Interviewer: The site on this target, an ArsR family transcriptional regulator from Streptomyces, mixes lysines and arginines with acidic side chains and a few leucines. How does an 89-residue minibinder fit a surface where opposite charges and hydrocarbon lie so close together?

The target sequence is: MTKLRERKNNRKAVLRFLYGAVEHNRPEVSGSALRAELGLPDEDLFAACVYLADDGLINVEWTSHRTPAAVSLTHDGIRLMEEREEEGEEGEEREIQE

The starting binder, our first reference, is: SLRRQIERVVREIEEAADRAERAELSLEVARRFYEFVLRADRRFDRLLRRAPEDSAAEERFEDAADRIEEKAEGSPAGQEAFRQLAAEQ

Designer: We can compare each mutant with the reference, meaning the best design so far. All the structures and outcomes here are computed predictions, and none is a measurement.

Interviewer: On binder helix 3, Glu62 and Asp63 form salt bridges with target Arg5, and Glu62 also rests against Arg5 and Lys8. Does p.Glu62Trp/p.Asp63Leu make a better binder?

Designer: No, it is predicted to be far worse. No reliable bound arrangement emerges, so there are no new contacts to read. Lost charge pairing or added bulk could be responsible, and the substitutions can't be judged separately.

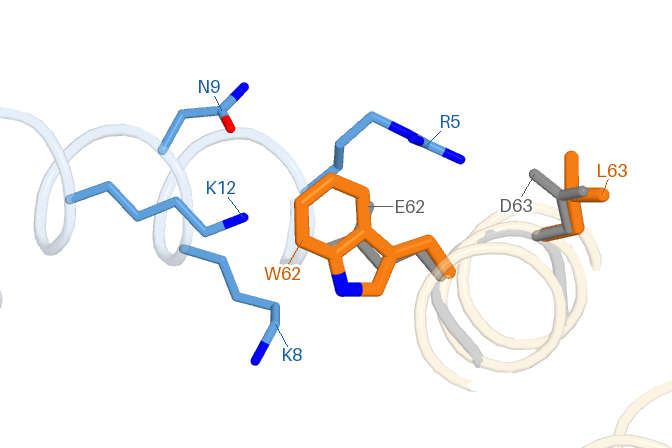
The p.Glu62Trp/p.Asp63Leu sites, with old side chains in gray, new ones in orange, and target Arg5, Lys8, Asn9 and Lys12 in blue. These views use one predicted model apiece and draw its polar contacts as dashes; the discussion ignores those that don't recur across predictions.

Interviewer: Asp41, on binder helix 2, touches target Leu4 and pairs with Lys8 and Arg11. How would p.Asp41Asn/p.Asp63Ser, which also replaces a partner of target Arg5, change engagement?

Designer: It greatly weakens predicted engagement, leaving the binder's placement uncertain. Both new side chains are polar but neutral, which suggests that hydrogen bonding alone can't replace the charge at one or both positions.

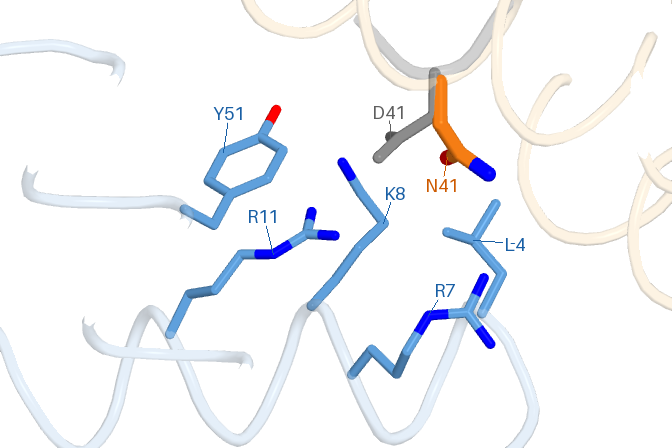
Binder p.Asp41Asn, overlaid on the reference pose near target Leu4, Lys8 and Arg11.

Interviewer: Binder Leu38, on helix 2, grazes target Arg7. Glu69, on helix 3, lies against target Lys3 and Leu4 and hydrogen-bonds to the Leu4 backbone. Is p.Leu38Met/p.Glu69Phe likely to harm binding?

Designer: Yes, it is predicted to be very harmful, with no dependable complex. Phenylalanine's ring can't make that backbone hydrogen bond, a plausible cause, though the methionine may contribute.

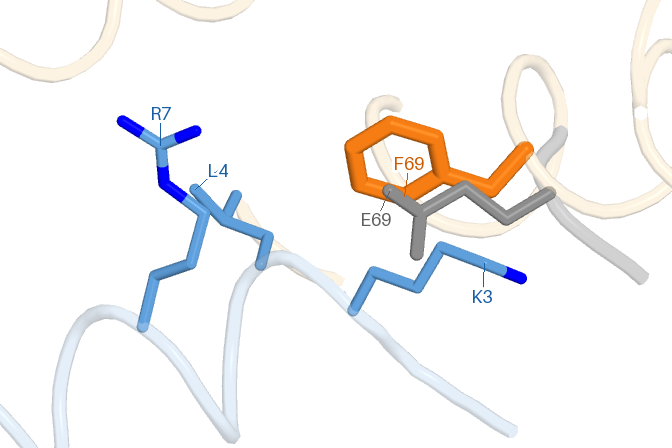
Binder p.Glu69Phe beside target Lys3, Leu4 and Arg7.

Interviewer: Arg49, on binder helix 2, forms a salt bridge with target Asp55 and leans on Leu57. Does p.Arg49Tyr improve the binder?

Designer: No, on this reference it is predicted to be far worse, and its docking is unresolved. My inference is that this particular interface can't spare the salt bridge.

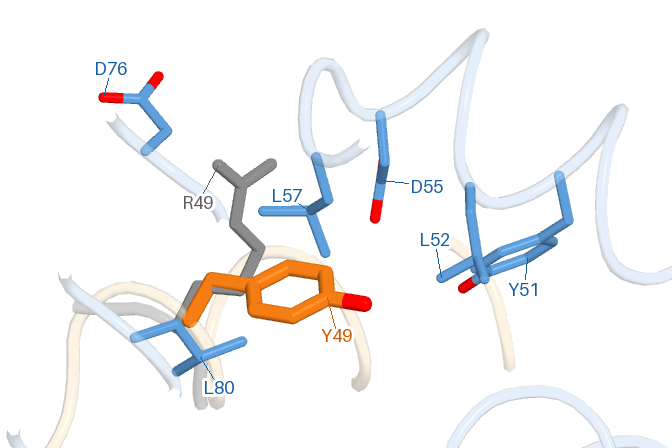
Binder p.Arg49Tyr, overlaid on the reference pose near target Asp55, Leu57 and Leu80.

Interviewer: Binder Asp45, on helix 2, hydrogen-bonds to target Tyr51 but sits near the like charge of Asp55. Asp66, on binder helix 3, pairs with target Arg5. How would p.Asp45Tyr/p.Asp66Glu change engagement?

Designer: Modelled engagement falls sharply, and no trustworthy pose remains. Both side chains grow, so crowding by the ring or a displaced carboxylate could be at fault.

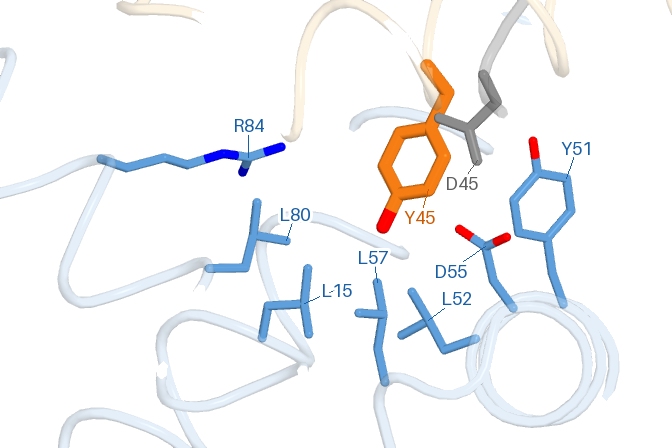
Binder p.Asp45Tyr with target Tyr51, Asp55 and Leu57.

Interviewer: Glu73, on binder helix 3, touches target Met1 and pairs with Lys3. Is p.Asp63Arg/p.Glu73Phe, which also alters an acid facing target Arg5, likely to hurt?

Designer: Yes, severely, according to the prediction, which can't place the binder with confidence. Acids facing the target's basic N-terminal stretch disappear, and the new arginine may repel target Arg5.

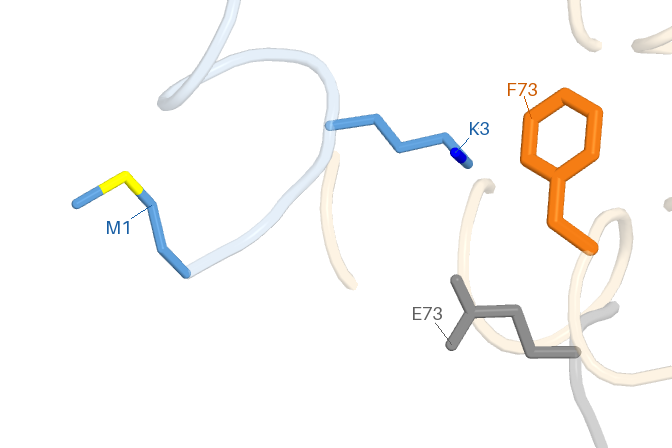
Binder p.Glu73Phe next to target Met1 and Lys3.

Interviewer: Phe82, on binder helix 4, rests on target Met1, while binder Asp41 bridges target Lys8 and Arg11. Does p.Asp41Phe/p.Phe82Tyr make a better binder?

Designer: No, a much worse one is predicted, without a settled binding mode. I suspect the uncharged ring between basic residues, but the hydroxyl added at position 82 isn't tested alone.

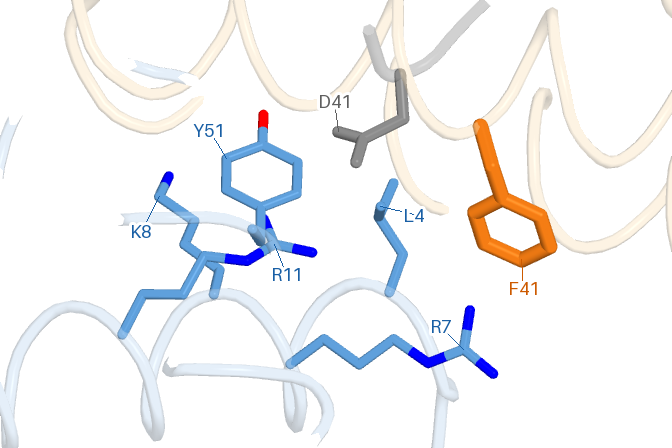
Binder p.Asp41Phe among target Leu4, Lys8 and Arg11.

Interviewer: How would p.Asp45Glu/p.Asp66Phe change engagement? Those binder aspartates contact target Tyr51 and Arg5, respectively.

Designer: It weakens computed engagement greatly, and the complex is poorly defined. Phenylalanine can't form a salt bridge with target Arg5, which may matter, although this pair alone can't assign the blame.

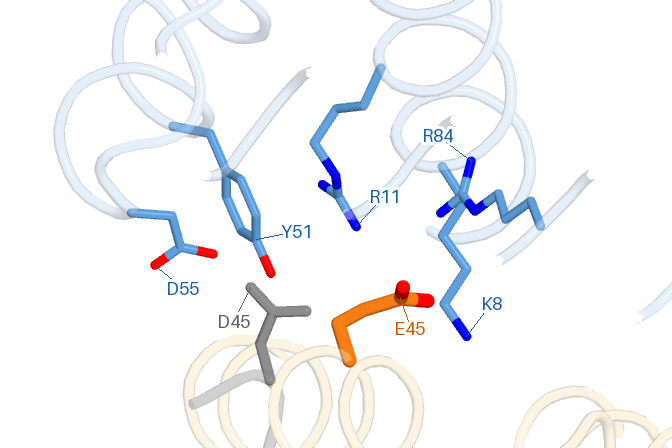
Binder p.Asp45Glu with target Lys8, Arg11, Tyr51 and Asp55.

Interviewer: Is p.Asp41Gln alone likely to be harmful? It puts an amide where the binder's acid meets target Lys8 and Arg11.

Designer: Yes, the expected harm is large, and no credible pose appears. This isolates binder position 41 as sensitive, but glutamine changes both charge and length, so either could be the reason.

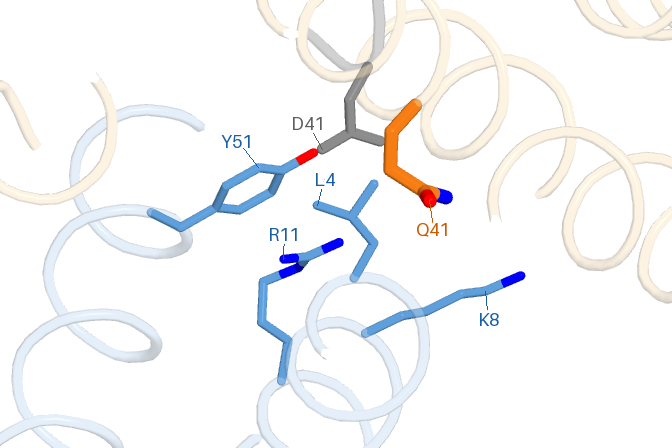
Binder p.Asp41Gln near target Leu4, Lys8, Arg11 and Tyr51.

Interviewer: Does p.Glu73Arg, reversing the binder's charge beside target Met1 and Lys3, make a better binder?

Designer: No, the prediction is far worse, with the placement in doubt. Attraction to target Lys3 presumably becomes repulsion. The mutant with phenylalanine here also lacks that attraction.

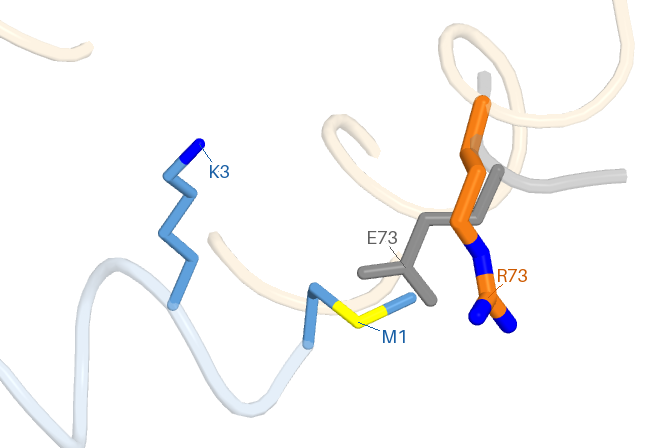
Binder p.Glu73Arg beside target Met1 and Lys3.

Interviewer: How would p.Asp41Glu change engagement? It keeps the charge that pairs with target Lys8 and Arg11.

Designer: It weakens predicted engagement drastically, and the binder finds no convincing position. Charge alone appears insufficient. Since mutants with asparagine, phenylalanine and glutamine also fare badly, I infer that this spot needs a carboxylate at aspartate's short reach.

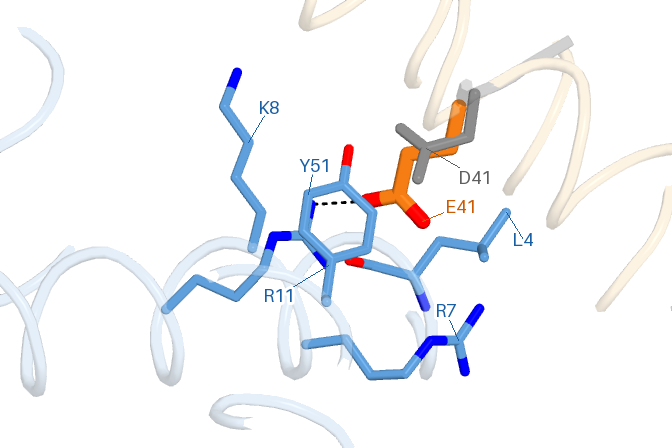
Binder p.Asp41Glu among target Leu4, Arg7, Lys8 and Arg11.

Interviewer: Is p.Asp45Glu by itself likely to be harmful? That is the same lengthening, at the binder's hydrogen bond to target Tyr51.

Designer: No, it is predicted to be about neutral, so the starting design remains the reference. Binder Glu45 trades the hydrogen bond for a salt bridge with target Lys8, while binder Asp41 takes over bonding to Tyr51. The exchanges may roughly cancel. This also points toward p.Asp66Phe as the trouble in the earlier pair.

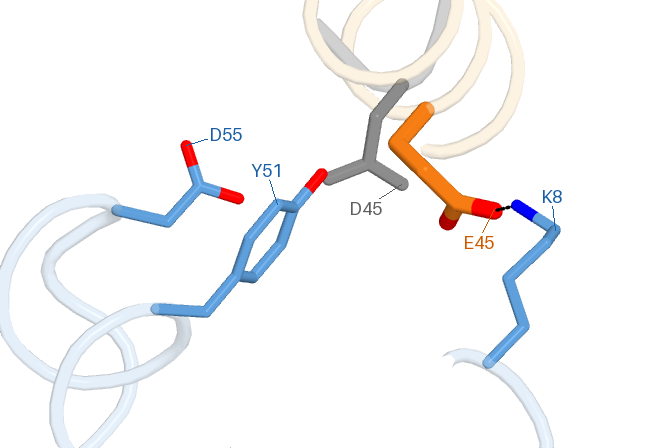
Binder p.Asp45Glu with target Lys8, Tyr51 and Asp55.

Interviewer: Binder Arg49 contacts target Asp55 and Leu57, and binder Glu62 contacts target Arg5 and Lys8. Does p.Arg49Lys/p.Glu62Trp make a better binder?

Designer: No, a worse one is predicted. The binder shifts, with Trp62 lying against target Leu4, Arg5 and Lys8, and Lys49 only brushing target Glu87. Binder Asp41 gains packing and Asp45 a salt bridge with target Lys8, but Asp45 leaves target Tyr51 and Asp55. Neither binder position 46 nor 49 now pairs with Asp55, a loss that may outweigh the gains.

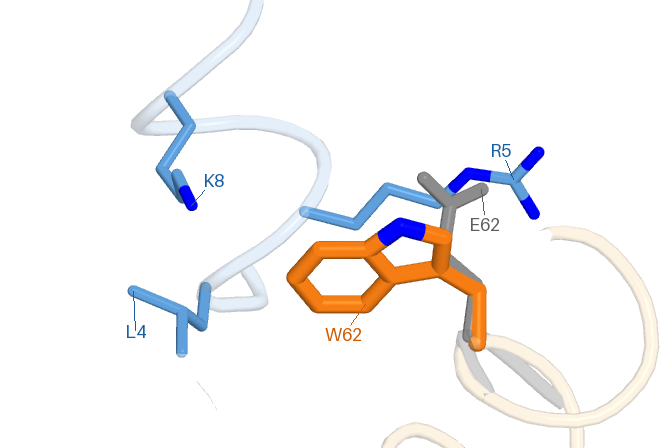
Binder p.Glu62Trp near target Leu4, Arg5 and Lys8, with the old binder laid onto the new pose.

Interviewer: How would p.Glu62Leu change engagement? The binder's glutamate lies along target Arg5 and Lys8 and pairs with the arginine.

Designer: It greatly strengthens predicted engagement, and this mutant becomes the reference. Binder Leu62 gives up the salt bridge but nestles against target Leu4, Arg5 and Lys8. Binder Asp45 gains salt bridges with target Lys8 and Arg11, while binder Phe61 loses its packing on Leu4.

Lysine and arginine carry their charges on long hydrocarbon stems, and together with target Leu4 these probably form a greasy patch that suits leucine. Tryptophan reaches the same residues, but it comes only with other substitutions, so its own effect is unclear.

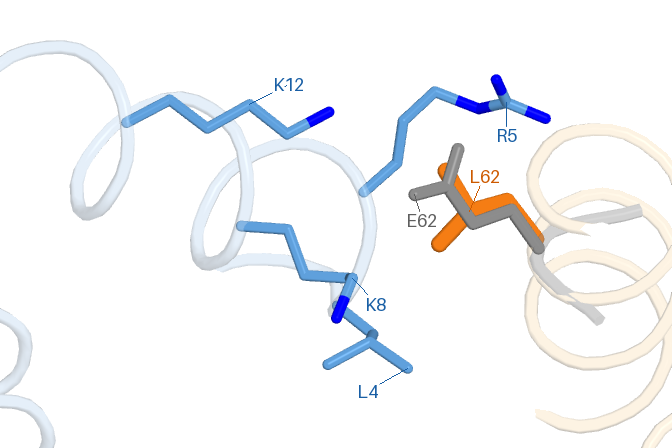
Binder p.Glu62Leu beside target Leu4, Arg5, Lys8 and Lys12.

Interviewer: Binder Asp45 now engages target Lys8, Arg11 and Tyr51. Binder Arg49 holds both the side chain and backbone of target Asp55 and touches Leu57. Is p.Asp45Ile/p.Arg49Glu likely to be harmful?

Designer: Yes, very harmful in the prediction, which yields no reliable complex. Isoleucine can't make the aspartate's polar contacts, and glutamate would face the negative target Asp55. Either could be costly.

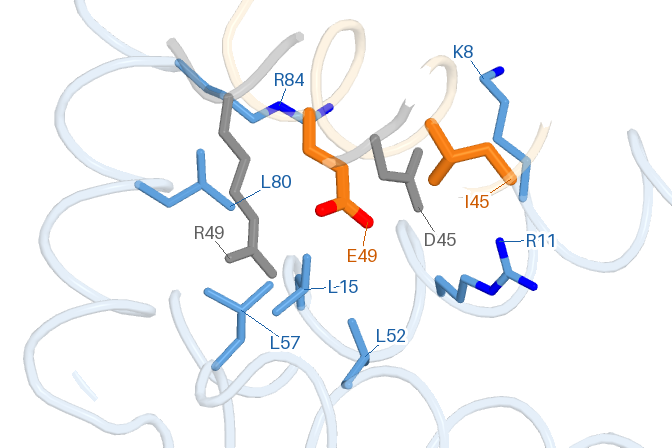
Binder p.Asp45Ile/p.Arg49Glu with target Lys8, Arg11, Leu57 and Leu80.

Interviewer: Binder Pro52, in a loop, just skims target Glu87, and Arg49 has those same contacts with target Asp55 and Leu57. Does p.Arg49Tyr/p.Pro52Gly make a better binder?

Designer: Yes, it is predicted to, and both substitutions join Leu62 in the reference. Binder Tyr49 hydrogen-bonds to target Asp55 and packs against Asp55, Leu57 and Leu80. Gly52 still hardly meets target Glu87, but neighbouring binder Glu53 gains packing and a salt bridge with target Arg84.

Tyrosine seems to suit an acid bordered by leucines, yet alone it fares far worse in the starting design. Leu62 may steady the interface enough to allow it, or glycine may let the loop adjust. These mutants don't distinguish the two.

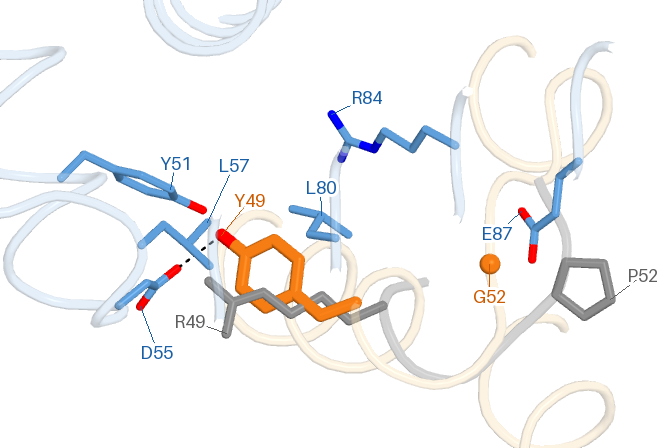
Binder p.Arg49Tyr/p.Pro52Gly near target Asp55, Leu57, Leu80, Arg84 and Glu87.

Interviewer: Arg46, on binder helix 2, forms a salt bridge with target Asp55, which that tyrosine also contacts. How would p.Arg46Lys/p.Tyr49Asn change engagement?

Designer: It weakens modelled engagement. Binder Lys46 scarcely reaches target Asp55, while Asn49 touches target Leu80 and hydrogen-bonds to Arg84. Those contacts probably don't repay the lost hold on target Asp55 and Leu57.

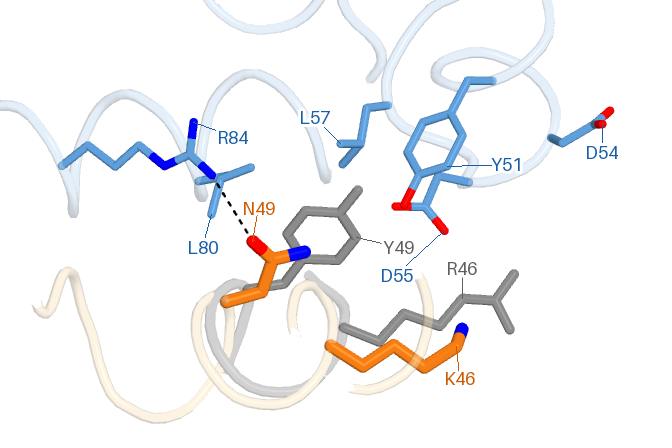
Binder p.Arg46Lys/p.Tyr49Asn with target Asp55, Leu57, Leu80 and Arg84.

Interviewer: In this reference, Phe61 on binder helix 3 again rests on target Leu4, and Tyr49 covers target Asp55, Leu57 and Leu80. Is p.Tyr49Glu/p.Phe61Ile likely to hurt?

Designer: Yes, a large loss is predicted, with no clear docking. Both mutants carrying Glu49 fare badly, consistent with repulsion from target Asp55, but neither isolates it. Losing the ring at binder position 61 may also count.

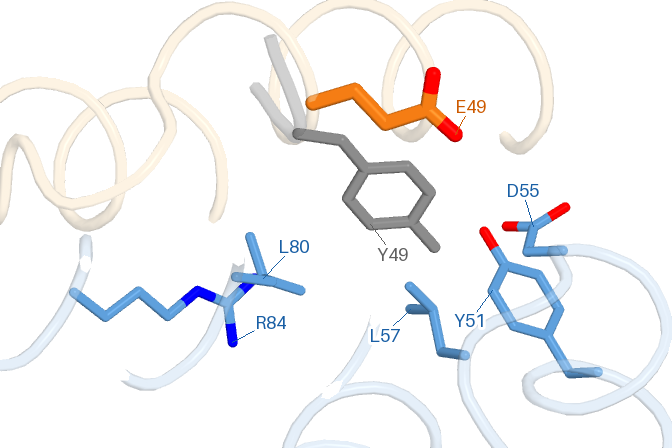
Binder p.Tyr49Glu, overlaid on the reference pose near target Asp55, Leu57 and Leu80.

Interviewer: On binder helix 2, Val37 makes only glancing contact with target Leu4, and Leu48 has no consistent target partner. Does p.Val37Ile/p.Leu48Glu make a better binder?

Designer: Yes, the prediction improves, and both substitutions are kept. Binder Ile37 now packs against target Leu4, plausibly because its extra carbon closes a gap. Glu48 only grazes target Arg84, though opposite charges might help at a distance. Neither can take sole credit.

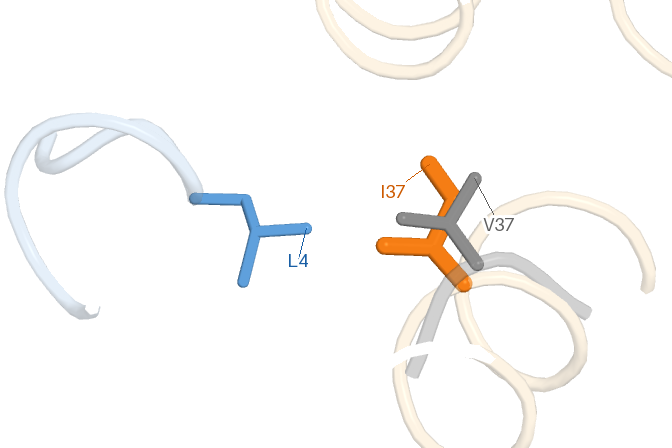
Binder p.Val37Ile beside target Leu4.

Interviewer: Which design ranks highest overall?

Designer: That one, carrying p.Val37Ile/p.Leu48Glu/p.Arg49Tyr/p.Pro52Gly/p.Glu62Leu. It is predicted to be far better than the start, with a confidently modelled interface.

Its sequence is: SLRRQIERVVREIEEAADRAERAELSLEVARRFYEFILRADRRFDRLEYRAGEDSAAEERFLDAADRIEEKAEGSPAGQEAFRQLAAEQ

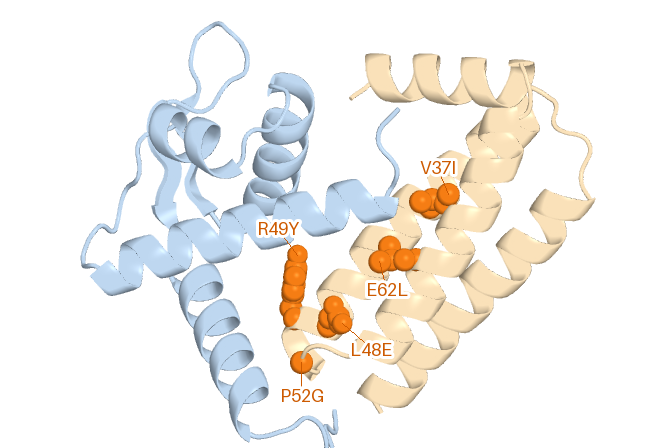
The whole final complex, with the target pale blue, the binder pale orange, and side chains that differ from the start as orange spheres.

Interviewer: So what does this target want from a binder?

Designer: The predictions favor a hydrophobic cluster surrounded by matched charges. Binder Ile37, Phe61 and Leu62 gather around target Leu4, with leucine at 62 the clearest single gain, and binder Phe82 covers target Met1.

For the target's basic residues they favor acids. Binder positions 41 and 45 meet target Lys8 and Arg11. Only aspartate fares well at 41, while 45 tolerates glutamate in the starting design. Binder Glu59, Asp63 and Asp66 pair with target Arg5, Glu58 with target Lys12, and Glu53 with target Arg84, while binder Glu69 hydrogen-bonds to the backbone of target Leu4.

At target Asp55 they favor binder Arg42 and Arg46, with Tyr49 reaching onto the nearby target leucines, at least when Leu62 and Gly52 accompany it.

They argue against replacing binder Asp41 or reversing the charge at 73. Less certainly, because the evidence comes from paired substitutions, they disfavor an acid at 49 and the removal of acids at 45, 63, 66 or 69. Even a swap that keeps the charge can be costly, and the same substitution can fare differently as the rest of the binder changes.